Student: The surface this minibinder covers on TV0719, an uncharacterized protein from Thermoplasma volcanium, is mostly loops, including a glycine-rich stretch.

The target sequence is MVSFSYKGNLIEIIEGDITDVNCEAIVNAANPSLMGGGGVDGAIHLKGGKTIDLECAELRRTKWPKGLPPGEADITSGGKLKAKYVIHTVGPIYRGQEEDAETLYSSYYRSLEIAKIHGIKCIAFPAISTGIYGYPFEEASVIALKAVTDFLSNKEGYIIKFVLYGQARYQTFVSLASDFLMAYNP

The starting binder, 79 residues long, is MSEAEEVRKELGEIALFIKTAIKTGEMNEESFDILISRFFEVIWKSPNLSEKDIEEFVKIIENMYELFKEYVKRQREKQ

Predicted structure:
């Protein structure tokens, strides 16, 4: 684990399984149906149990009947997870357009806004859109760091965790975060 | 062909692909996620769909999820 201080906040970088992380909220890389899928989404629905499934179905029925749009986020309880809450967000399918970066930024920033509204100060993120959705990992990581540091720029007391699967992604993210925080926020 | 008929054809092709891949054991969970996202993209790019059309198309998604859940359960029992 590597940690950075930023304007009275803590940014932690972790190699591991997001469902095991000690945090008030974890972010789910969801699809628009909110009904689960593979990867992080599948693990969250499996380990969180029927409570997450039922709450996601209620959100879809009442708030998102056309599906949760890319760049949007909403919240459920954590069910049987360690985390008290799950914040579900849909990242972009990468097509190499500037809109993709805006949408990915929005996935991170909207998730943080929802956390703020609920008084949540510890939030853990996966690497949104970098699996089957195809977002190049280094580009996505920079967008994630920008969205988080923009959100934190006038706030304190937050703990933001980036949870990376595998040593290679972890080491790359640590390097990017070190450069980003030294270059843009000395 | 009307916008709704064109959308139904496109969604039908995605649904057929999903059903076939599940039946042949070729579906994986991550591919399912991207196909669901593409399904909703077809709906969103078609702004003149009626509420009734949208409800029908989302019901198709719900049915595909029932098939997918059974498929995943069987795959886990084989491990």
């Amino acid at each position: 684990m590597v940690s950075f201080s930023y304007k009275g906040n803590l940014i932690e970088i972790i190699e591991g399984d997001i469902t095991d992380v000690n945090c008030e909220a974890i972010v789910n890389a969801a699809n628009p149906s909110l009904m689960g899928g593979g990867g992080v989404d599948g693990a969250i629905h499996l380990k969180g149990g029927k409570t997450i499934d039922l709450e996601c179905a209620e959100l879809r029925r009442t708030k998102w009947p056309k599906g949760l749009p890319p760049g949007e986020a909403d919240i459920t309880s954590g069910g049987k997870l360690k985390a008290k809450y799950v914040i579900h967000t849909v990242g972009p399918i990468y097509r190499g357009q500037e809109e993709d970066a805006e949408t990915l930024y929005s996935s991170y920033y909207r998730s943080l806004e929802i956390a703020k509204i609920h008084g949540i100060k510890c939030i853990a993120f996966p690497a949104i859109s970098t699996g089957i959705y195809g977002y190049p990992f280094e580009e996505a990581s920079v967008i994630a760091l920008k969205a988080v540091t923009d959100f934190l720029s006038n706030k304190e007391g937050y703990i933001i965790k980036f949870v990376l699967y595998g040593q290679a992604r972890y080491q790359t993210f640590v390097s990017l975060a070190s450069d980003f925080l030294m270059a843009y926020n000395p | 062909m009307s916008e709704a008929e064109e959308v139904r054809k496109e969604l039908g092709e995605i649904a057929l692909f999903i059903k076939t891949a599940i039946k042949t054991g070729e579906m994986n969970e991550e591919s399912f996620d991207i196909l669901i996202s593409r399904f909703f993209e077809v709906i969103w790019k078609s702004p003149n769909l009626s509420e009734k059309d949208i409800e029908e198309f989302v019901k198709i998604i719900e049915n595909m999820y029932e098939l997918f859940k059974e498929y995943v359960k069987r795959q886990r029992e084989k491990q």

How is each step judged?

Tutor: Each makes substitutions in the binder and is compared with the template, the best design so far. All structures and outcomes are computed, not measured.

Student: Asp33, in binder helix 2, hydrogen-bonds to target Asn31 and the Gly38 backbone, near acidic Asp41. Does D33S improve binding, or is it a liability?

Tutor: It's a large predicted liability. No reliable pose emerges, perhaps because serine is too short to anchor the helix in this design.

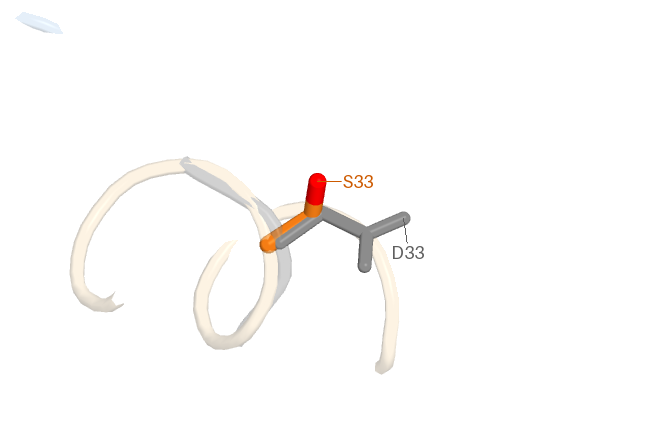
D33S, with the old binder overlaid on the new pose, the old side chain gray and the new orange; target residues, otherwise blue, are too distant to appear. Dashes in these pictures mark polar contacts in a single prediction; some don't hold up in repeat predictions, and the text doesn't count them.

Student: Glu62, in helix 3, forms a salt bridge with target Arg60. Is binding stronger or weaker with E62Y?

Tutor: Weaker, in the model. Tyrosine rests against target Met35, but the bridge goes and binder Asp33 loses target Gly37 and Gly38. Either loss may contribute.

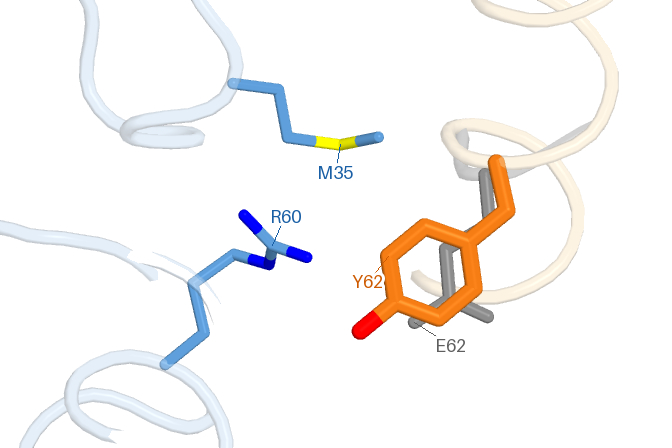
E62Y with target Met35 and Arg60.

Student: Lys69, in helix 3, makes no lasting target contact. Would you estimate that K69R improves, impairs or maintains binding?

Tutor: It likely improves it, and becomes the template. Arginine hydrogen-bonds to the backbone of target Met35, probably thanks to its longer reach.

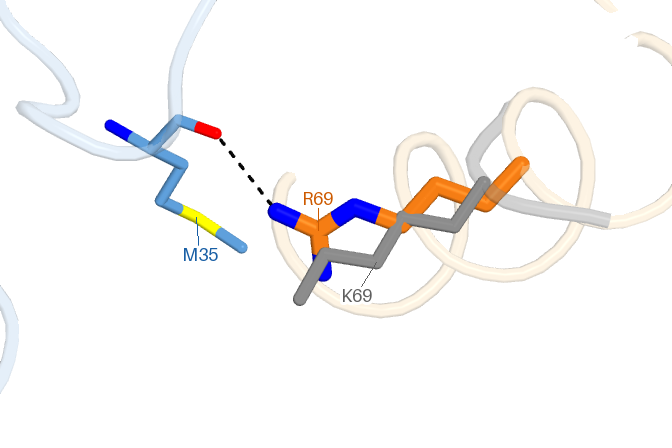
K69R with target Met35.

Student: In helix 2, Asp33 bonds to target Asn31, Gly38 and Tyr133, Ile34 touches target Ile93, and Ile43 has no steady partner. Do D33S, I34L and I43L together help or hurt?

Tutor: Neither; they're predicted neutral, so the template stands. Ser33 keeps the bond to target Asn31, while Leu34 spans target Ile93, Ile132 and Tyr133, possibly offsetting the lost bonds.

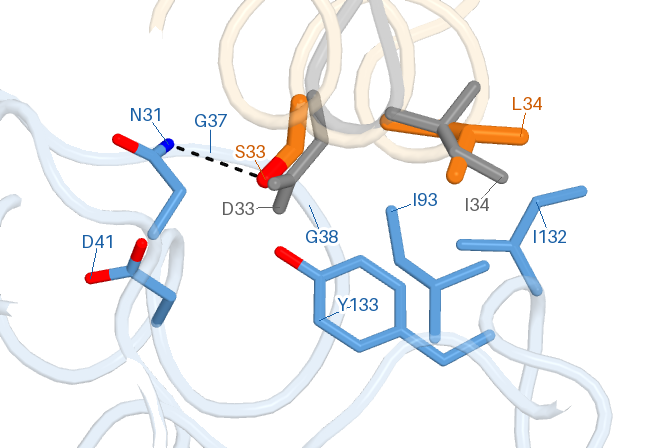
D33S and I34L with target Asn31, Gly38, Ile93, Ile132 and Tyr133.

Student: Glu30, in helix 2, leans on target Ile132. Stronger or weaker with E30D?

Tutor: Slightly stronger by prediction, and it is kept. Asp30 retains that contact and binder Ile34 gains it too, so the shorter acid may permit a closer fit.

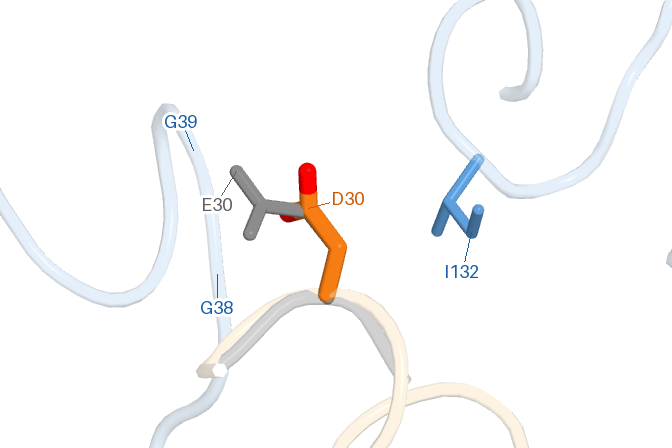
E30D with target Gly38, Gly39 and Ile132.

Student: What is your estimate for D30W, at that same spot against target Ile132?

Tutor: It likely impairs binding greatly. Tryptophan still touches Ile132, but binder Asp33 leaves target Gly37. Its bulk may crowd the glycine-rich loop.

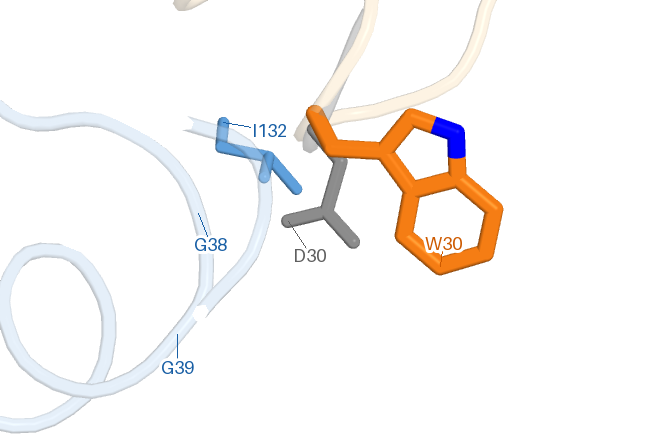
D30W with target Gly38, Gly39 and Ile132.

Student: Ile34 now meets target Ile93 and Ile132. Is I34L alone an improvement or a liability?

Tutor: Neither, as modelled, and it isn't adopted. Leucine touches the same pair, suggesting that either greasy side chain suits this patch.

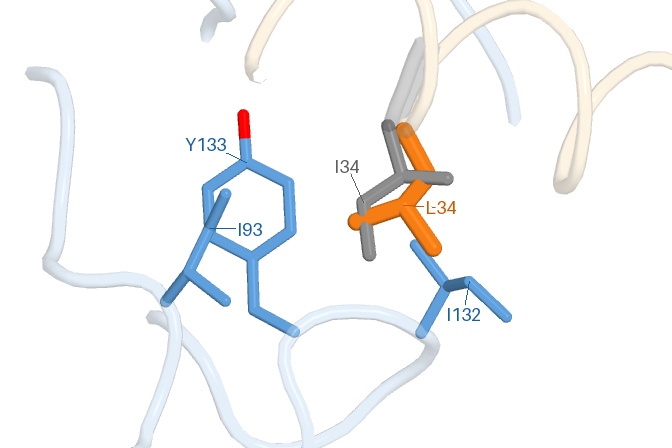
I34L with target Ile93, Ile132 and Tyr133.

Student: Phe40, in helix 2, lies against target Pro32, Ser33, Lys66 and Gly67. Pick the word for F40S: stronger or weaker?

Tutor: Far weaker, by prediction, with no dependable pose. Small, polar serine presumably leaves that surface uncovered.

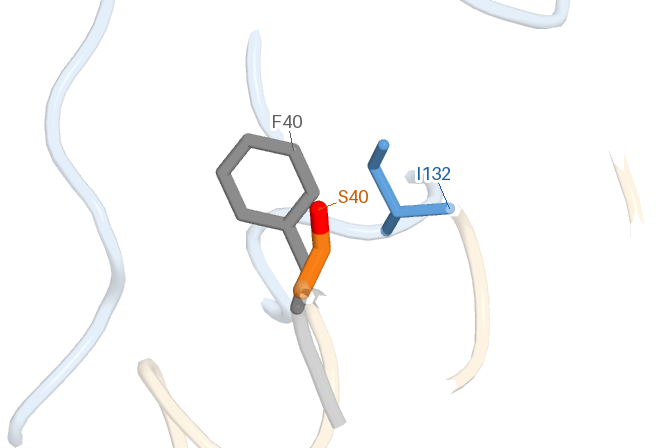
F40S, with the old binder overlaid on the new pose and target Ile132 drawn.

Student: Asp33 still bonds to target Asn31, Gly38 and Tyr133. Does D33S improve, impair or maintain binding in this template?

Tutor: It likely impairs it severely. The binder again finds no convincing placement, suggesting that Arg69 and Asp30 cannot replace those bonds.

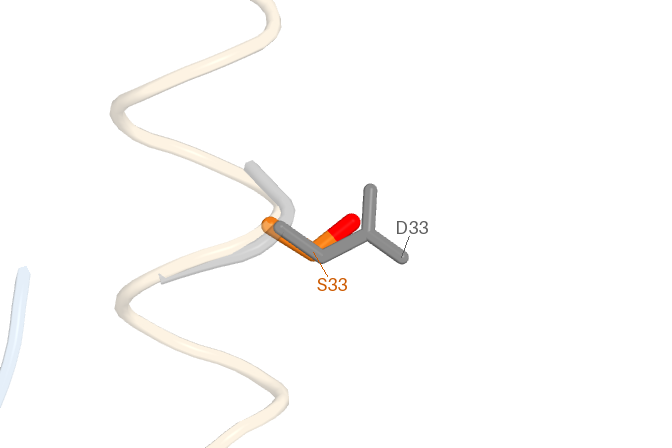
D33S, with the old binder overlaid on the new pose and no target residue near enough to draw.

Student: In helix 2, Ser37 bonds to target Tyr133, and Trp44 covers target Pro32 and the loop from Lys66 to Pro70. Arg69 holds target Met35. Do S37A, W44F and R69K help or hurt?

Tutor: They're predicted to hurt. Ala37 only grazes the target, Phe44 keeps much of the packing but cannot bond to target Lys66's backbone, and Lys69 lets go. Reversing K69R plausibly contributes, though nothing is isolated.

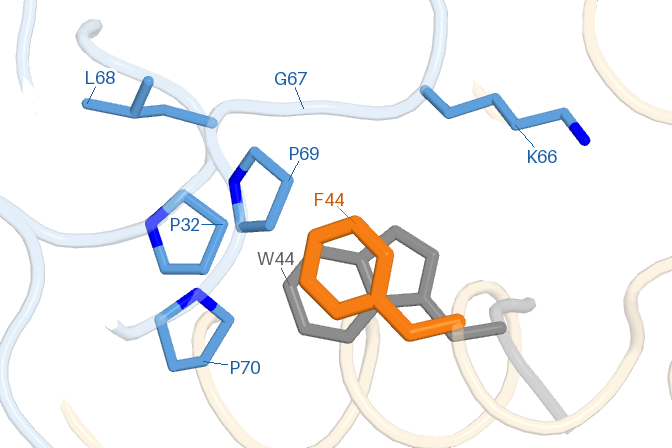
W44F with target Pro32 and Lys66 through Pro70.

Student: Back to Phe40, against target Pro32, Ser33, Lys66 and Gly67. Stronger or weaker with F40Y?

Tutor: About equal in the model, so phenylalanine stays. The contacts are unchanged, and the hydroxyl apparently adds little.

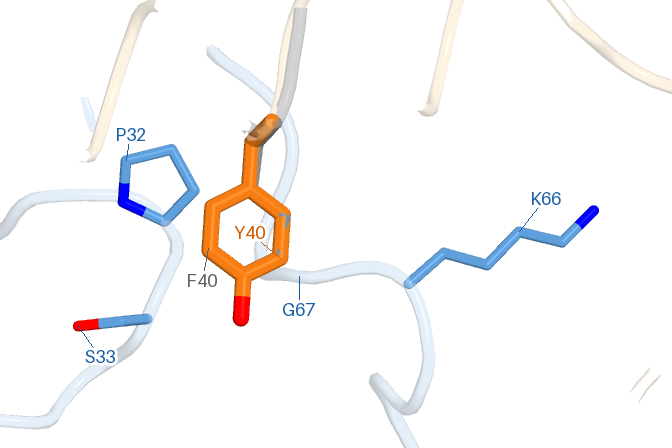
F40Y with target Pro32, Ser33, Lys66 and Gly67.

Student: Phe17, in helix 1, has no steady contact, Ile34 meets target Ile93 and Ile132, and Ser37 bonds to target Tyr133. Your estimate for F17K, I34L and S37A?

Tutor: They likely improve binding slightly, and all carry forward. Lys17 gains no partner, while Leu34 and Ala37 both press on target Tyr133. Nonpolar packing may replace the hydrogen bond, but no single substitution can take credit.

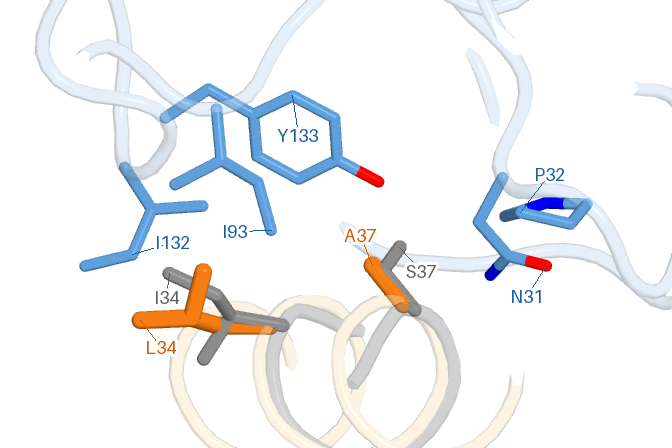
I34L and S37A with target Pro32, Ile93, Ile132 and Tyr133.

Student: Ser46, in a binder loop, lacks a lasting target contact. Is S46Y an improvement or a liability?

Tutor: A slight predicted improvement, giving a new template. Tyrosine has no steady partner either, so the contacts don't explain it.

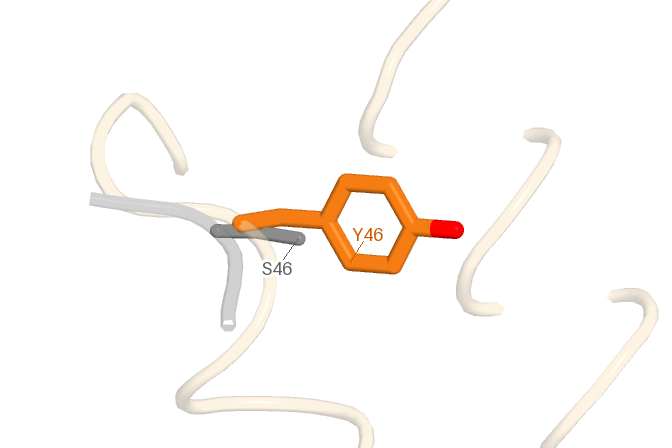
S46Y, with no target residue near enough to draw.

Student: Here too, Asp33 bonds to target Asn31, Gly38 and Tyr133. Stronger or weaker with D33S?

Tutor: About equal, as computed, and aspartate stays. Serine bonds only to Asn31, so the surrounding interface may now compensate.

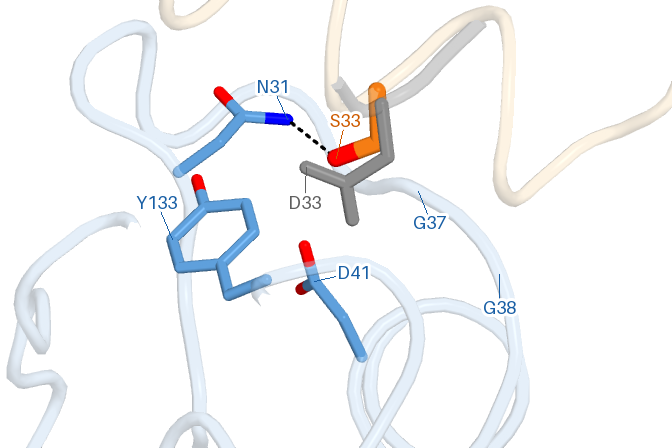
D33S with target Asn31, Gly37, Gly38, Asp41 and Tyr133.

Student: Asn63, in helix 3, has no regular target partner. Does N63E improve, impair or maintain binding?

Tutor: It likely maintains it, and isn't kept. Glutamate finds no partner, and binder Glu62 loses its bridge to target Arg60, which suggests that bridge is dispensable here.

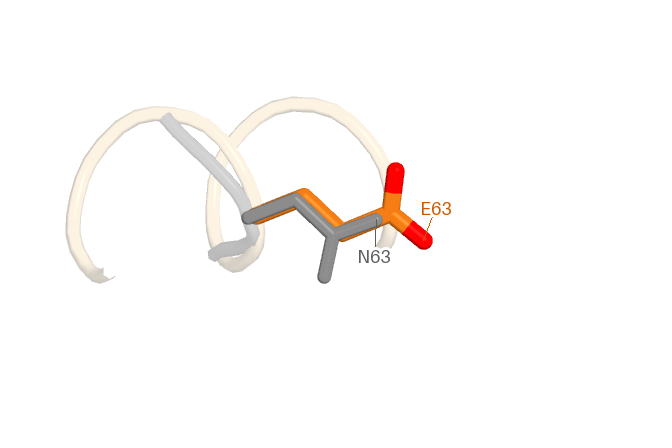
N63E, with no target residue near enough to draw.

Student: Trp44 covers target Pro32, Gly67, Pro69 and Pro70 and bonds to the Lys66 backbone. Does W44I help or hurt?

Tutor: Neither, by prediction, so tryptophan remains. Isoleucine touches only target Lys66, but binder Ile43 and the backbones of Tyr46 and Pro47 also engage that lysine, perhaps making up the difference.

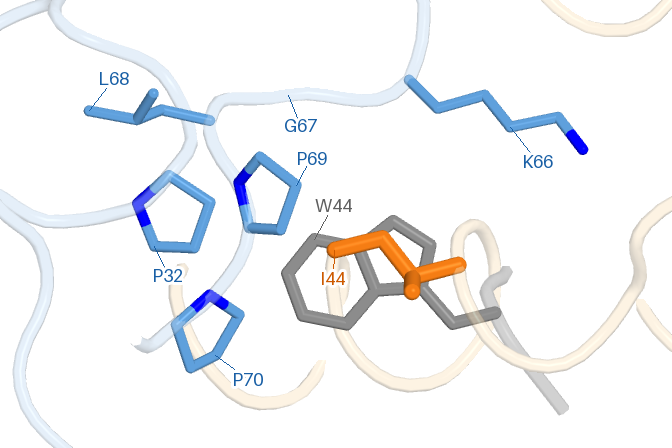
W44I with target Pro32 and Lys66 through Pro70.

Student: Phe40 still rests on target Pro32, Ser33, Lys66 and Gly67. Stronger or weaker with F40L?

Tutor: Slightly stronger in the model, and it joins the template. Leucine keeps just Pro32 and Ser33, while binder Ile36 and the Asp33 backbone gain target Asn31. A smaller hydrophobic group may let the helix settle closer.

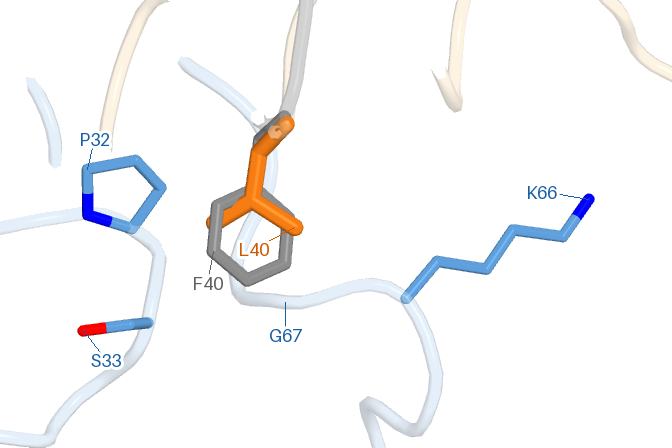
F40L with target Pro32, Ser33, Lys66 and Gly67.

Student: Arg38, in helix 2, sits near like-charged target Arg95. In helix 3, Val58 grazes target Pro65, and Tyr65 bonds to target Asn31, Ser33 and Gly36. Your estimate for R38Y, V58F and Y65H?

Tutor: They likely impair binding. Tyr38 reaches target Ile93 and Phe58 meets target Pro65 and Lys66, but His65 lacks the bond to target Asn31, and binder Asp33 sheds contacts. Those losses may outweigh the packing, though the blame can't be divided.

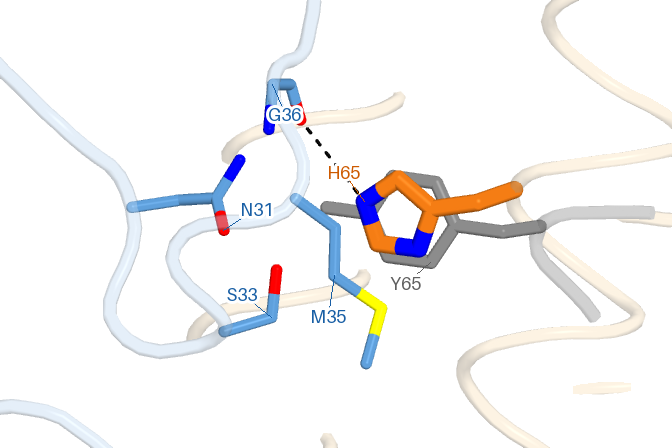
Y65H with target Asn31, Ser33, Met35 and Gly36.

Student: Asp33 bonds to target Asn31, Gly38 and Tyr133, now reaching Asn31 through its backbone too. Is D33S an improvement or a liability?

Tutor: Neither; it's predicted neutral, and the template holds. Serine keeps the backbone bond to Asn31 and a bond to Gly38, apparently enough here.

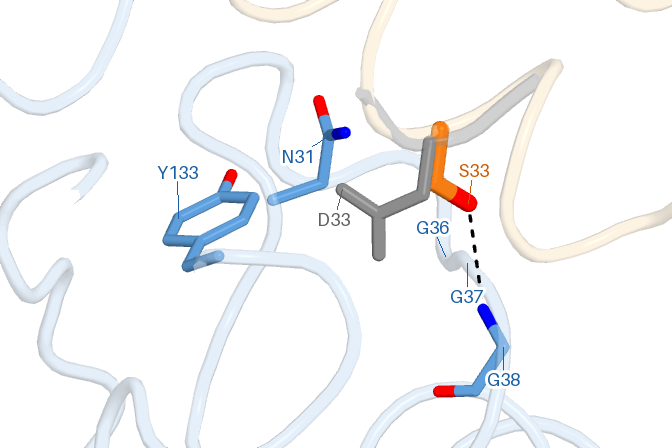
D33S with target Asn31, Gly36, Gly37, Gly38 and Tyr133.

Student: Which design comes out best overall?

Tutor: The one carrying F17K, E30D, I34L, S37A, F40L, S46Y and K69R, predicted to bind far better than the start, with a confidently modelled interface.

Its sequence is MSEAEEVRKELGEIALKIKTAIKTGEMNEDSFDLLIARFLEVIWKYPNLSEKDIEEFVKIIENMYELFREYVKRQREKQ

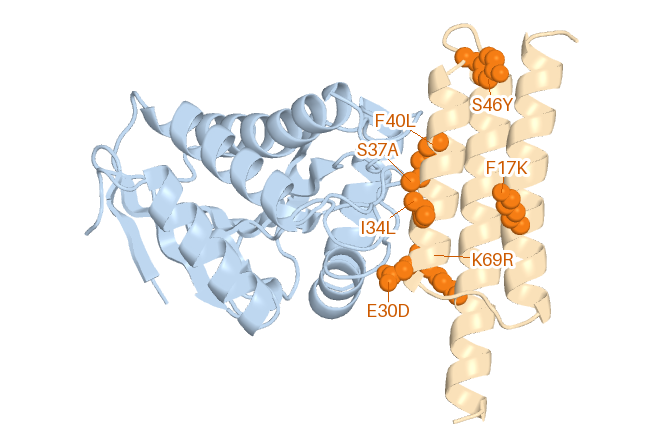
The final complex, with the target pale blue, the binder pale orange and side chains that differ from the start as orange spheres.

Student: So what does this target want from a binder?

Tutor: The predictions favor helix 2 presenting modest nonpolar side chains: Leu34 against target Ile93, Ile132 and Tyr133, and Ala37 and Leu40 against target Pro32. Trp44 covers the target's Pro69 and Pro70, although isoleucine is tolerated.

They also favor hydrogen bonds to the target loop from Asn31 to Gly38, supplied by binder Asp33, Tyr65 and Arg69. Serine at binder position 33 is tolerated only in designs that also carry Leu34, hinting that better packing eases reliance on the aspartate, though other substitutions always accompany that pair.

On the binder, they argue against a bulky ring at 30, where a short acid does best, against tyrosine at 62, and against a small polar side chain at 40.